A tyrosine on one helix of the target, a SKP1 component POZ domain-containing protein from Blastocystis hominis, is the landmark of a site that mixes leucine, valine and methionine side chains with polar groups.

Target sequence: MQPQEGVETIKIISSDNKEFVVEKKIAFMSELIKHLYDVSPETSREIVVPDVSGDILGRVILFCSHHCDNPMPEIEKPLKSNKMEENVDKWDADFIDLEDSVLYQIVTASNYLMIQSLLDLAYP

Starting sequence of the 90-residue minibinder: MSEVVKKIAKLLKKFSKEEQNENVIAAAALVIANQLIKNEFSKEELKELQEAFDEFLDEVGDSRYSEEEIKEAKKDMKKLLKKAKKKLNQ

Here is the predicted structure of the unmutated complex.
Amino acid sequence: MQPQEGVETIKIISSDNKEFVVEKKIAFMSELIKHLYDVSPETSREIVVPDVSGDILGRVILFCSHHCDNPMPEIEKPLKSNKMEENVDKWDADFIDLEDSVLYQIVTASNYLMIQSLLDLAYP
Amino acid sequence: MSEVVKKIAKLLKKFSKEEQNENVIAAAALVIANQLIKNEFSKEELKELQEAFDEFLDEVGDSRYSEEEIKEAKKDMKKLLKKAKKKLNQ
């Protein structure tokens, strides 16, 4: 689906120079990106994120796109089950069903980009 | 101090209070780096940015980062600001 005319977007550039053009509401799931925008709105249409690969950034953006209009429910601690699909929605459980090395990178990126819901999901 | 530099300094002070964020130095460096790409700062403003970043490092480094990590972060920021100063002279 192509964005409508006049929808404001932000280009986010990964450490390996992959470019992601995202709607502002999706990008603003990241408090860091929101802070950058607040500092200089006129120049923050293109944001470089040098410590996150395109593969990980793409996954983070997918999470943000999924939740920007449908916030993830708060995750109760301690977890009620060792099966994550019993603690969170299936989509979220599937999202973090990843190799440990990839999950670690998502935790690091969530912390770096200040996306609390993703951090809560990925680092229980 | 210019409006952009004041906003950056204020943001770095907010970042220094993020006790649970293990990547806060990288986040602070990212803020400054993105602003340097997109704005032309005077030599005085670049000095003010260095001072704000050094103050930020003093606040986070007392309990959370080694002296070597802090020294490396200072060195990297000086290099970044020196690049921006060189661009100003073109």

All structures and binding outcomes described here are computed predictions, not measurements.

The binder's first helix lays Lys7, Leu11, Lys14 and Phe15 along the target helix bearing Leu32, His35 and Val39. A loop then passes target Asn111, and the second helix runs from the landmark, target Tyr112, to the target strand containing Val48. Each trial alters the template, meaning the best design so far. Residues belong to the binder unless assigned to the target.

The first trial evaluates Asn23→Trp, and the resulting binder is predicted to be about as tight as the template. In the loop, Asn23 hydrogen-bonds to target Asn111 and touches target Tyr112, whereas tryptophan lies against target Thr108 and Asn111. The new packing may simply offset the lost bond, and the template stands.

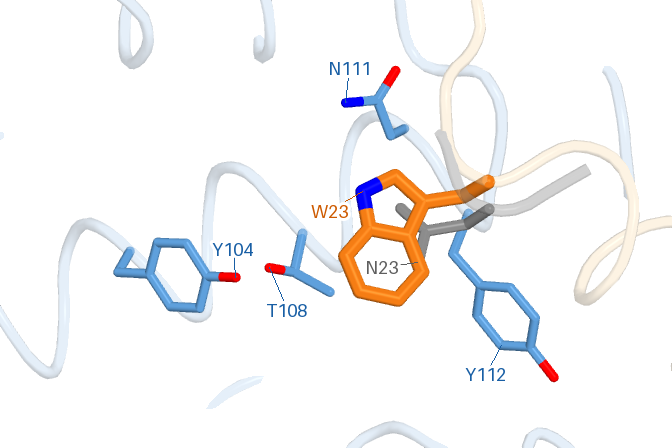
Asn23→Trp, with the old side chain in gray, the new one in orange, and target Tyr104, Thr108, Asn111 and Tyr112 in blue. Throughout, dashed lines are the polar contacts of just the one model drawn; the text goes by what most predictions agree on, which may be fewer bonds.

The sequence containing Phe15→Leu is predicted to bind more loosely. From the first helix, the phenyl ring spans target Leu32, His35 and Met114, but leucine reaches only the methionine. Although Glu18 gains contact with that same residue, the smaller side chain probably leaves the patch underfilled. Phe15 stays.

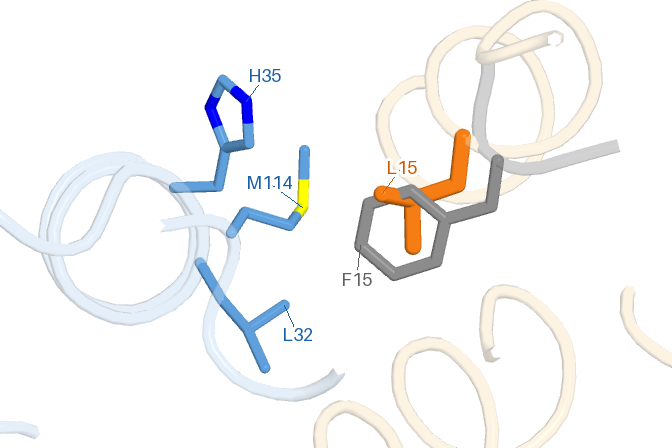
Phe15→Leu beside target Leu32, His35 and Met114.

When introduced into the second helix, Ala26→Ser has little effect on predicted binding. Both side chains rest against target Tyr112, and the added hydroxyl finds no hydrogen-bond partner on the target. Alanine is retained.

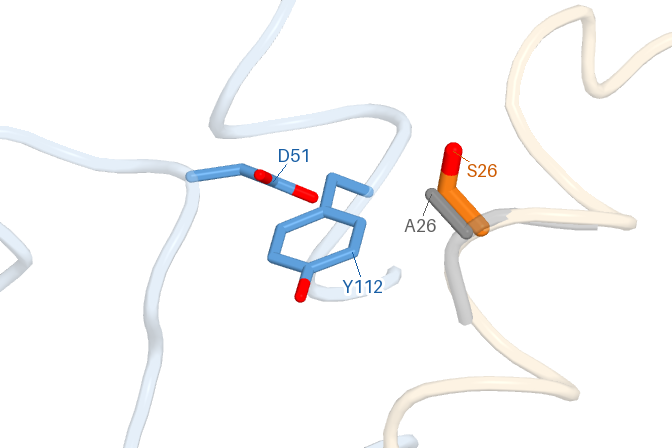
Ala26→Ser near target Asp51 and Tyr112.

With Ala27→Ser, the binder is expected to bind more tightly. Alanine touches target Leu32, while serine hydrogen-bonds to the backbone of target Tyr112. The same chemical change made little difference one position earlier, which suggests that a hydroxyl pays when a partner lies within reach. Ser27 enters the template.

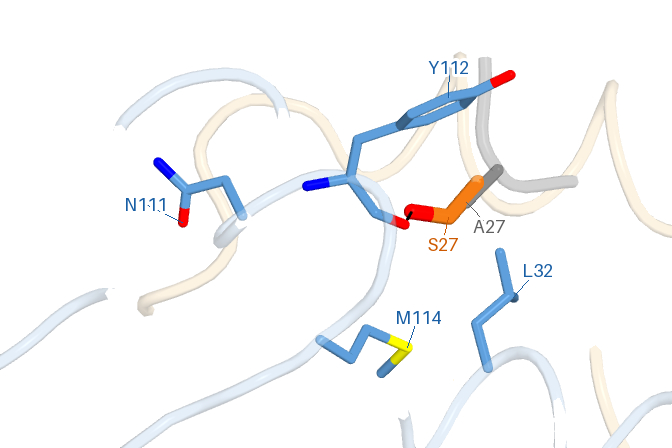
Ala27→Ser among target Leu32, Asn111, Tyr112 and Met114.

The next trial evaluates Lys7→Trp, and the modelled binder is far looser than the template. Lys7, in the first helix, leans on target Val39. The variant has no reliable bound arrangement, so its contacts cannot be read, but a rigid indole may not fit where a slender, flexible chain does. Lysine stays.

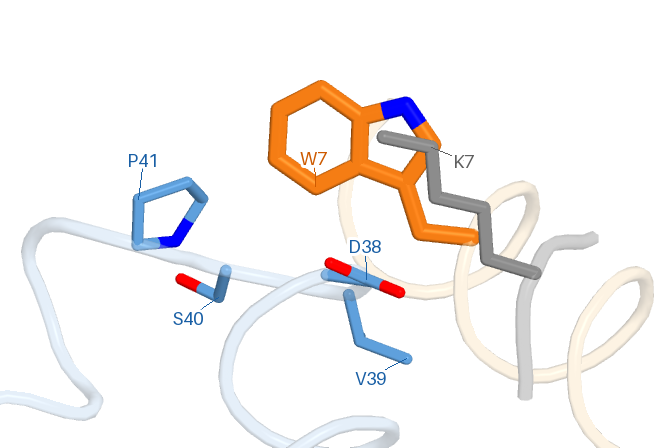
Lys7→Trp with target Asp38, Val39, Ser40 and Pro41.

The sequence containing Glu22→Asp binds with essentially unchanged predicted tightness. This loop glutamate only grazes target Asn111 and Tyr123, and the shorter aspartate grazes just the asparagine. Elsewhere, Asn34 loses contact with target Leu36. Shortening so peripheral a side chain, with its charge intact, seems to matter little, and Glu22 is kept.

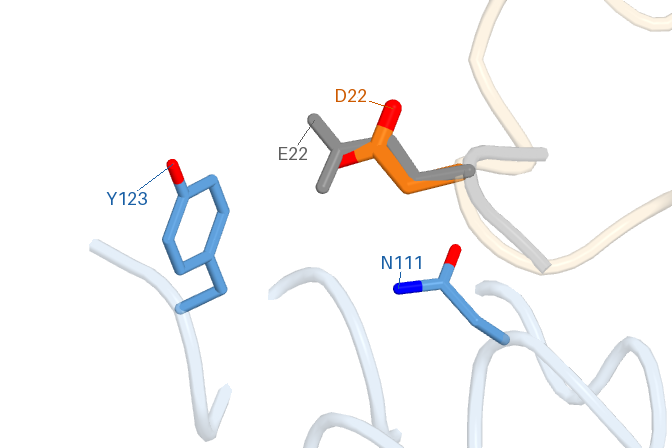
Glu22→Asp near target Asn111 and Tyr123.

When introduced into the template, Ser27→Glu severely impairs predicted binding. The hydroxyl that bonds to the backbone of target Tyr112 is gone, and no dependable complex emerges. Glutamate is probably too long for this spot, and its charge would be costly to bury near target Leu32. Ser27 remains.

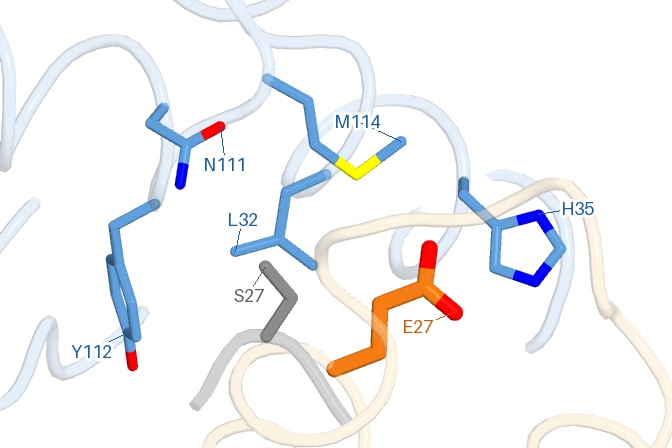
Ser27→Glu amid target Leu32, His35, Asn111, Tyr112 and Met114.

With Leu11→Phe, the binder is expected to bind far less tightly. Leu11 sits in the first helix against target His35, whereas the variant cannot be placed on the target with confidence. Both side chains are hydrophobic, so the ring's size or shape is the likely difficulty. Leucine is retained.

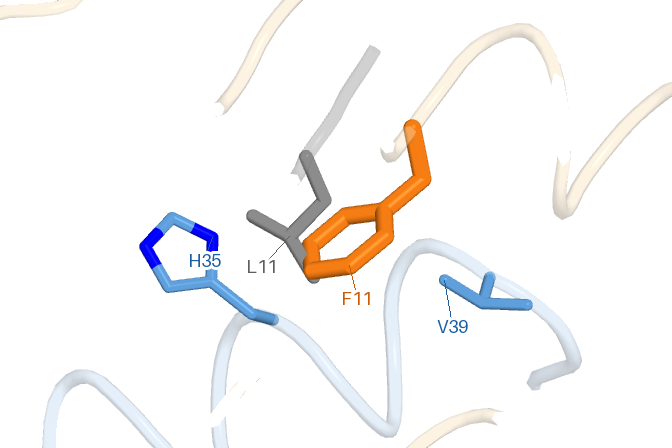
Leu11→Phe beside target His35 and Val39.

The substitution evaluated next is Ile37→Arg, and the result is a tighter predicted binder. Both residues reach from the second helix to target Val48, and Lys38 loses its contact with target Glu46, so the contacts do not explain the gain. Arginine may preserve the packing through its hydrocarbon stem while offering water a charged tip. Arg37 joins Ser27 in the template.

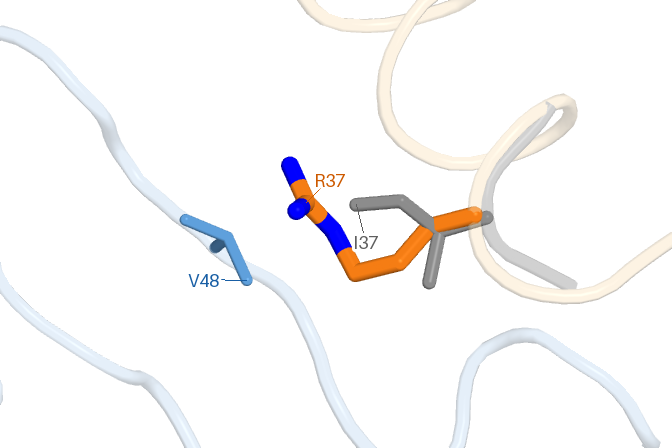
Ile37→Arg next to target Val48.

The sequence containing Asn21→Phe/Ser27→Thr/Asn34→Ala is predicted to bind much more loosely. In the loop, Asn21 only skims the target, while phenylalanine meets target Met114, Ile115, Gln116 and Leu119. In the second helix, however, Thr27 loses the hydrogen bond to the backbone of target Tyr112, and Ala34 gives up both the bond to the backbone of target Val48 and contact with target Ile47.

Elsewhere, Lys7 and Gln20 gain interactions while Phe15, Asn23 and Leu30 lose some. The missing backbone bonds plausibly outweigh the new packing, but no single substitution can be blamed, and none is kept.

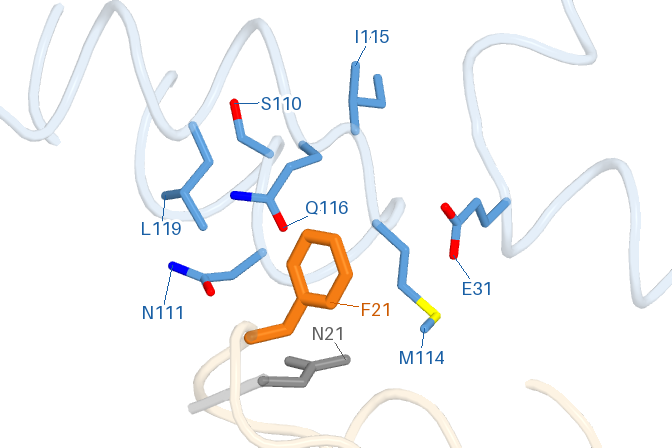
Asn21→Phe with target Met114, Ile115, Gln116 and Leu119 among the residues drawn.

When introduced into the second helix, Leu30→Phe improves predicted binding. Leucine contacts target Leu32, Val49, Pro50 and Tyr112. Phenylalanine gives up the proline but adds target Leu36 and Ile47, and Lys38 regains target Glu46. The ring appears to fill this broad hydrophobic surface more completely, and Phe30 is carried forward.

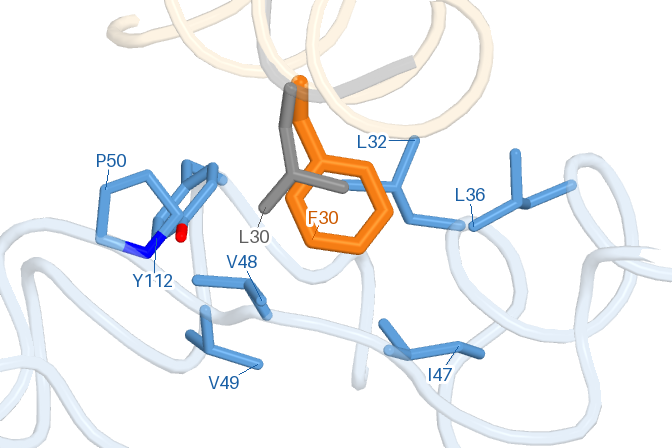
Leu30→Phe among target Leu32, Leu36, Ile47, Val48, Val49, Pro50 and Tyr112.

With Asn21→Tyr, the binder is expected to bind less tightly. Where asparagine makes only glancing contact, tyrosine hydrogen-bonds to target Glu31 and Gln116 and lies against target Asn111, Met114 and Leu119. Yet nearby Asn23 loses its hydrogen bond to target Asn111 and its packing against target Asn111 and Tyr112. The ring may cost the rest of the loop more than it contributes, and the template is unchanged.

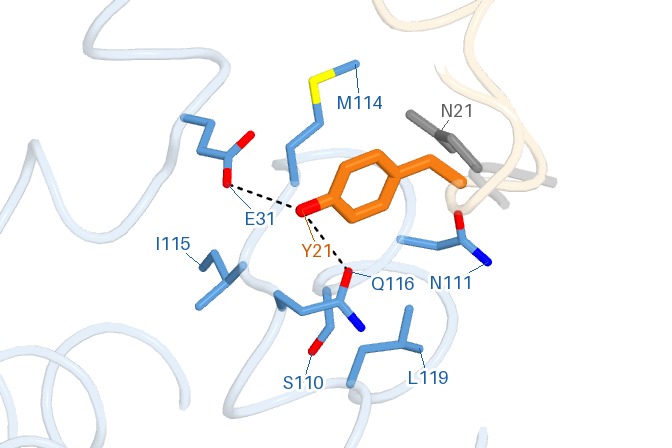
Asn21→Tyr in a view including target Glu31, Asn111, Met114, Gln116 and Leu119.

The following trial evaluates Phe15→Met, and the modelled binder is far looser than the template. In place of the ring's contacts with target Leu32, His35 and Met114, methionine merely brushes the leucine, and Lys14 also parts from target His35. Together with the leucine variant, this suggests that the position needs a broad, flat side chain as well as hydrophobicity. Phe15 stays.

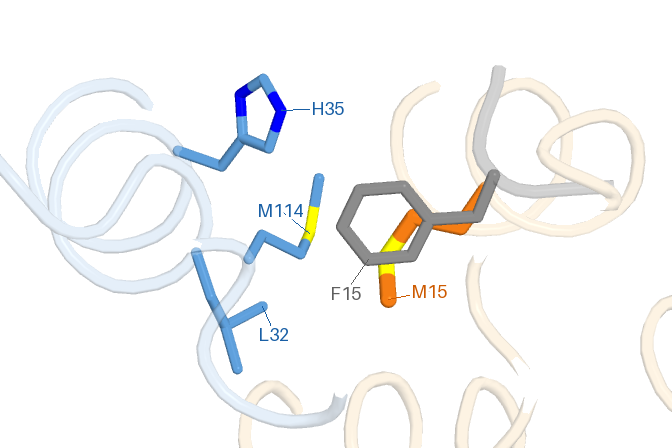
Phe15→Met beside target Leu32, His35 and Met114.

The sequence containing Asn21→Tyr/Ala26→Lys/Asn34→Gln is predicted to bind about as tightly as the template. Tyr21 sits much as before, and Asn23 again loses its earlier contacts, though its backbone now bonds to target Asn111. Lys26 keeps alanine's contact with target Tyr112 and adds a salt bridge to target Asp51. Gln34 bonds to the target backbone at Thr43 and Glu46 instead of Val48, while Phe30 and Val31 gain packing. Since Tyr21 alone is unfavorable, its companions seem to compensate, but the set is not adopted.

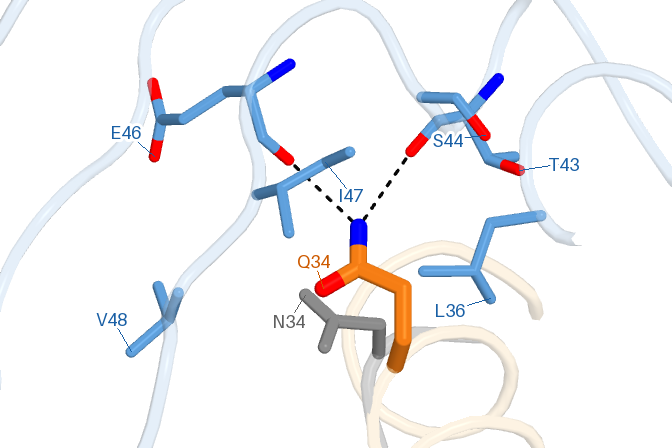
Asn34→Gln with target Leu36, Thr43, Ser44, Glu46, Ile47 and Val48.

When introduced into the present template, Asn23→Trp again leaves predicted binding about the same. Tryptophan forfeits the hydrogen bond to target Asn111, but stays against target Asn111 and Tyr112 and adds target Thr108. The exchange looks even, and asparagine remains.

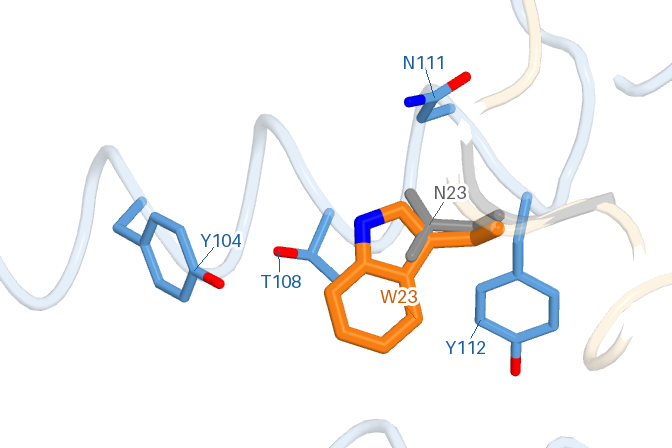
Asn23→Trp near target Tyr104, Thr108, Asn111 and Tyr112.

With Gln20→Ser, the binder is expected to bind about as tightly. This loop glutamine lightly touches target Asn111 and Gln116, and serine retains only the first of these marginal contacts. There is apparently little to lose, and Gln20 is kept.

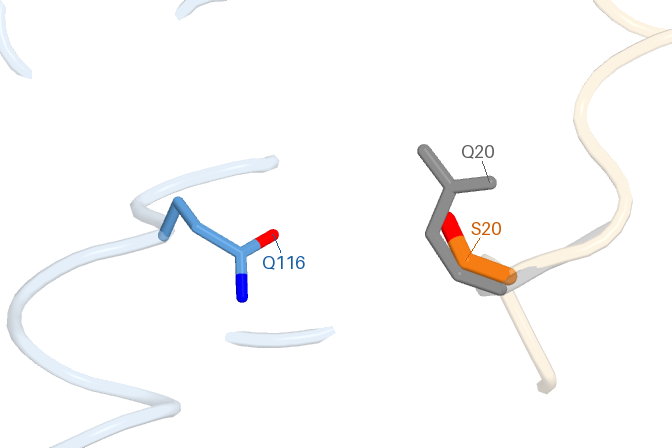
Gln20→Ser next to target Gln116.

Under evaluation next is Glu18→Asp/Asn21→Tyr/Ala26→Arg, and the resulting binder is predicted to be tighter than the template. In the loop, Asp18 drops glutamate's faint contact with target Met114. Tyr21, reaching beyond asparagine, hydrogen-bonds to target Glu31 and the backbone of target Gln116, and rests against target Asn111, Met114 and Leu119. Arg26 keeps the contact with target Tyr112 and forms a salt bridge with target Asp51.

Around them, Gln20 gains a hydrogen bond to target Gln116, and Asn23 trades its earlier contacts for a bond from its own backbone to target Asn111. The salt bridge and a resettled loop may together make the tyrosine worthwhile, but the trial does not separate their contributions. All three substitutions are kept.

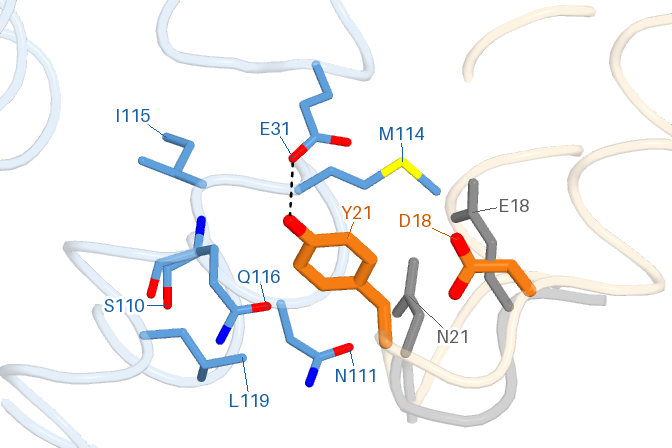
Asn21→Tyr and Glu18→Asp in a view including target Glu31, Asn111, Met114, Gln116 and Leu119.

The best design overall therefore carries Glu18→Asp/Asn21→Tyr/Ala26→Arg/Ala27→Ser/Leu30→Phe/Ile37→Arg. It is predicted to bind far more tightly than the starting design, through a confidently modelled interface.

Final sequence: MSEVVKKIAKLLKKFSKDEQYENVIRSAAFVIANQLRKNEFSKEELKELQEAFDEFLDEVGDSRYSEEEIKEAKKDMKKLLKKAKKKLNQ

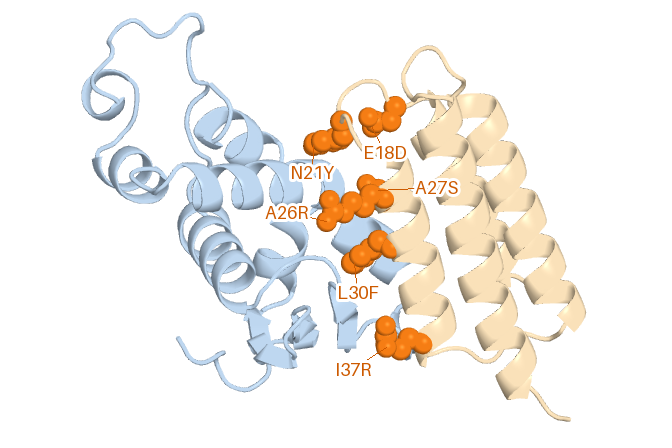
The whole final complex, with the target in pale blue, the binder in pale orange, and side chains that differ from the start as orange spheres.

For this target, the predictions favor a hydrophobic center built on Phe15, against target Leu32, His35 and Met114, and Phe30, against target Leu32, Leu36, Ile47 and Val49. Beside it they favor a small hydroxyl side chain at position 27 to bond with the backbone of target Tyr112. Asn34 supplies a similar bond to the target strand, although its value is never tested alone. At the edges they prefer arginine to isoleucine at position 37, and they favor Tyr21 only in combination, here with Asp18 and an Arg26 that reaches target Asp51.

Positions 20, 22 and 23 tolerate the substitutions tried without benefiting from them. The predictions argue against tryptophan at position 7, phenylalanine at 11, leucine or methionine at 15 and glutamate at 27, and against gaining contacts at one position by sacrificing hydrogen bonds at others.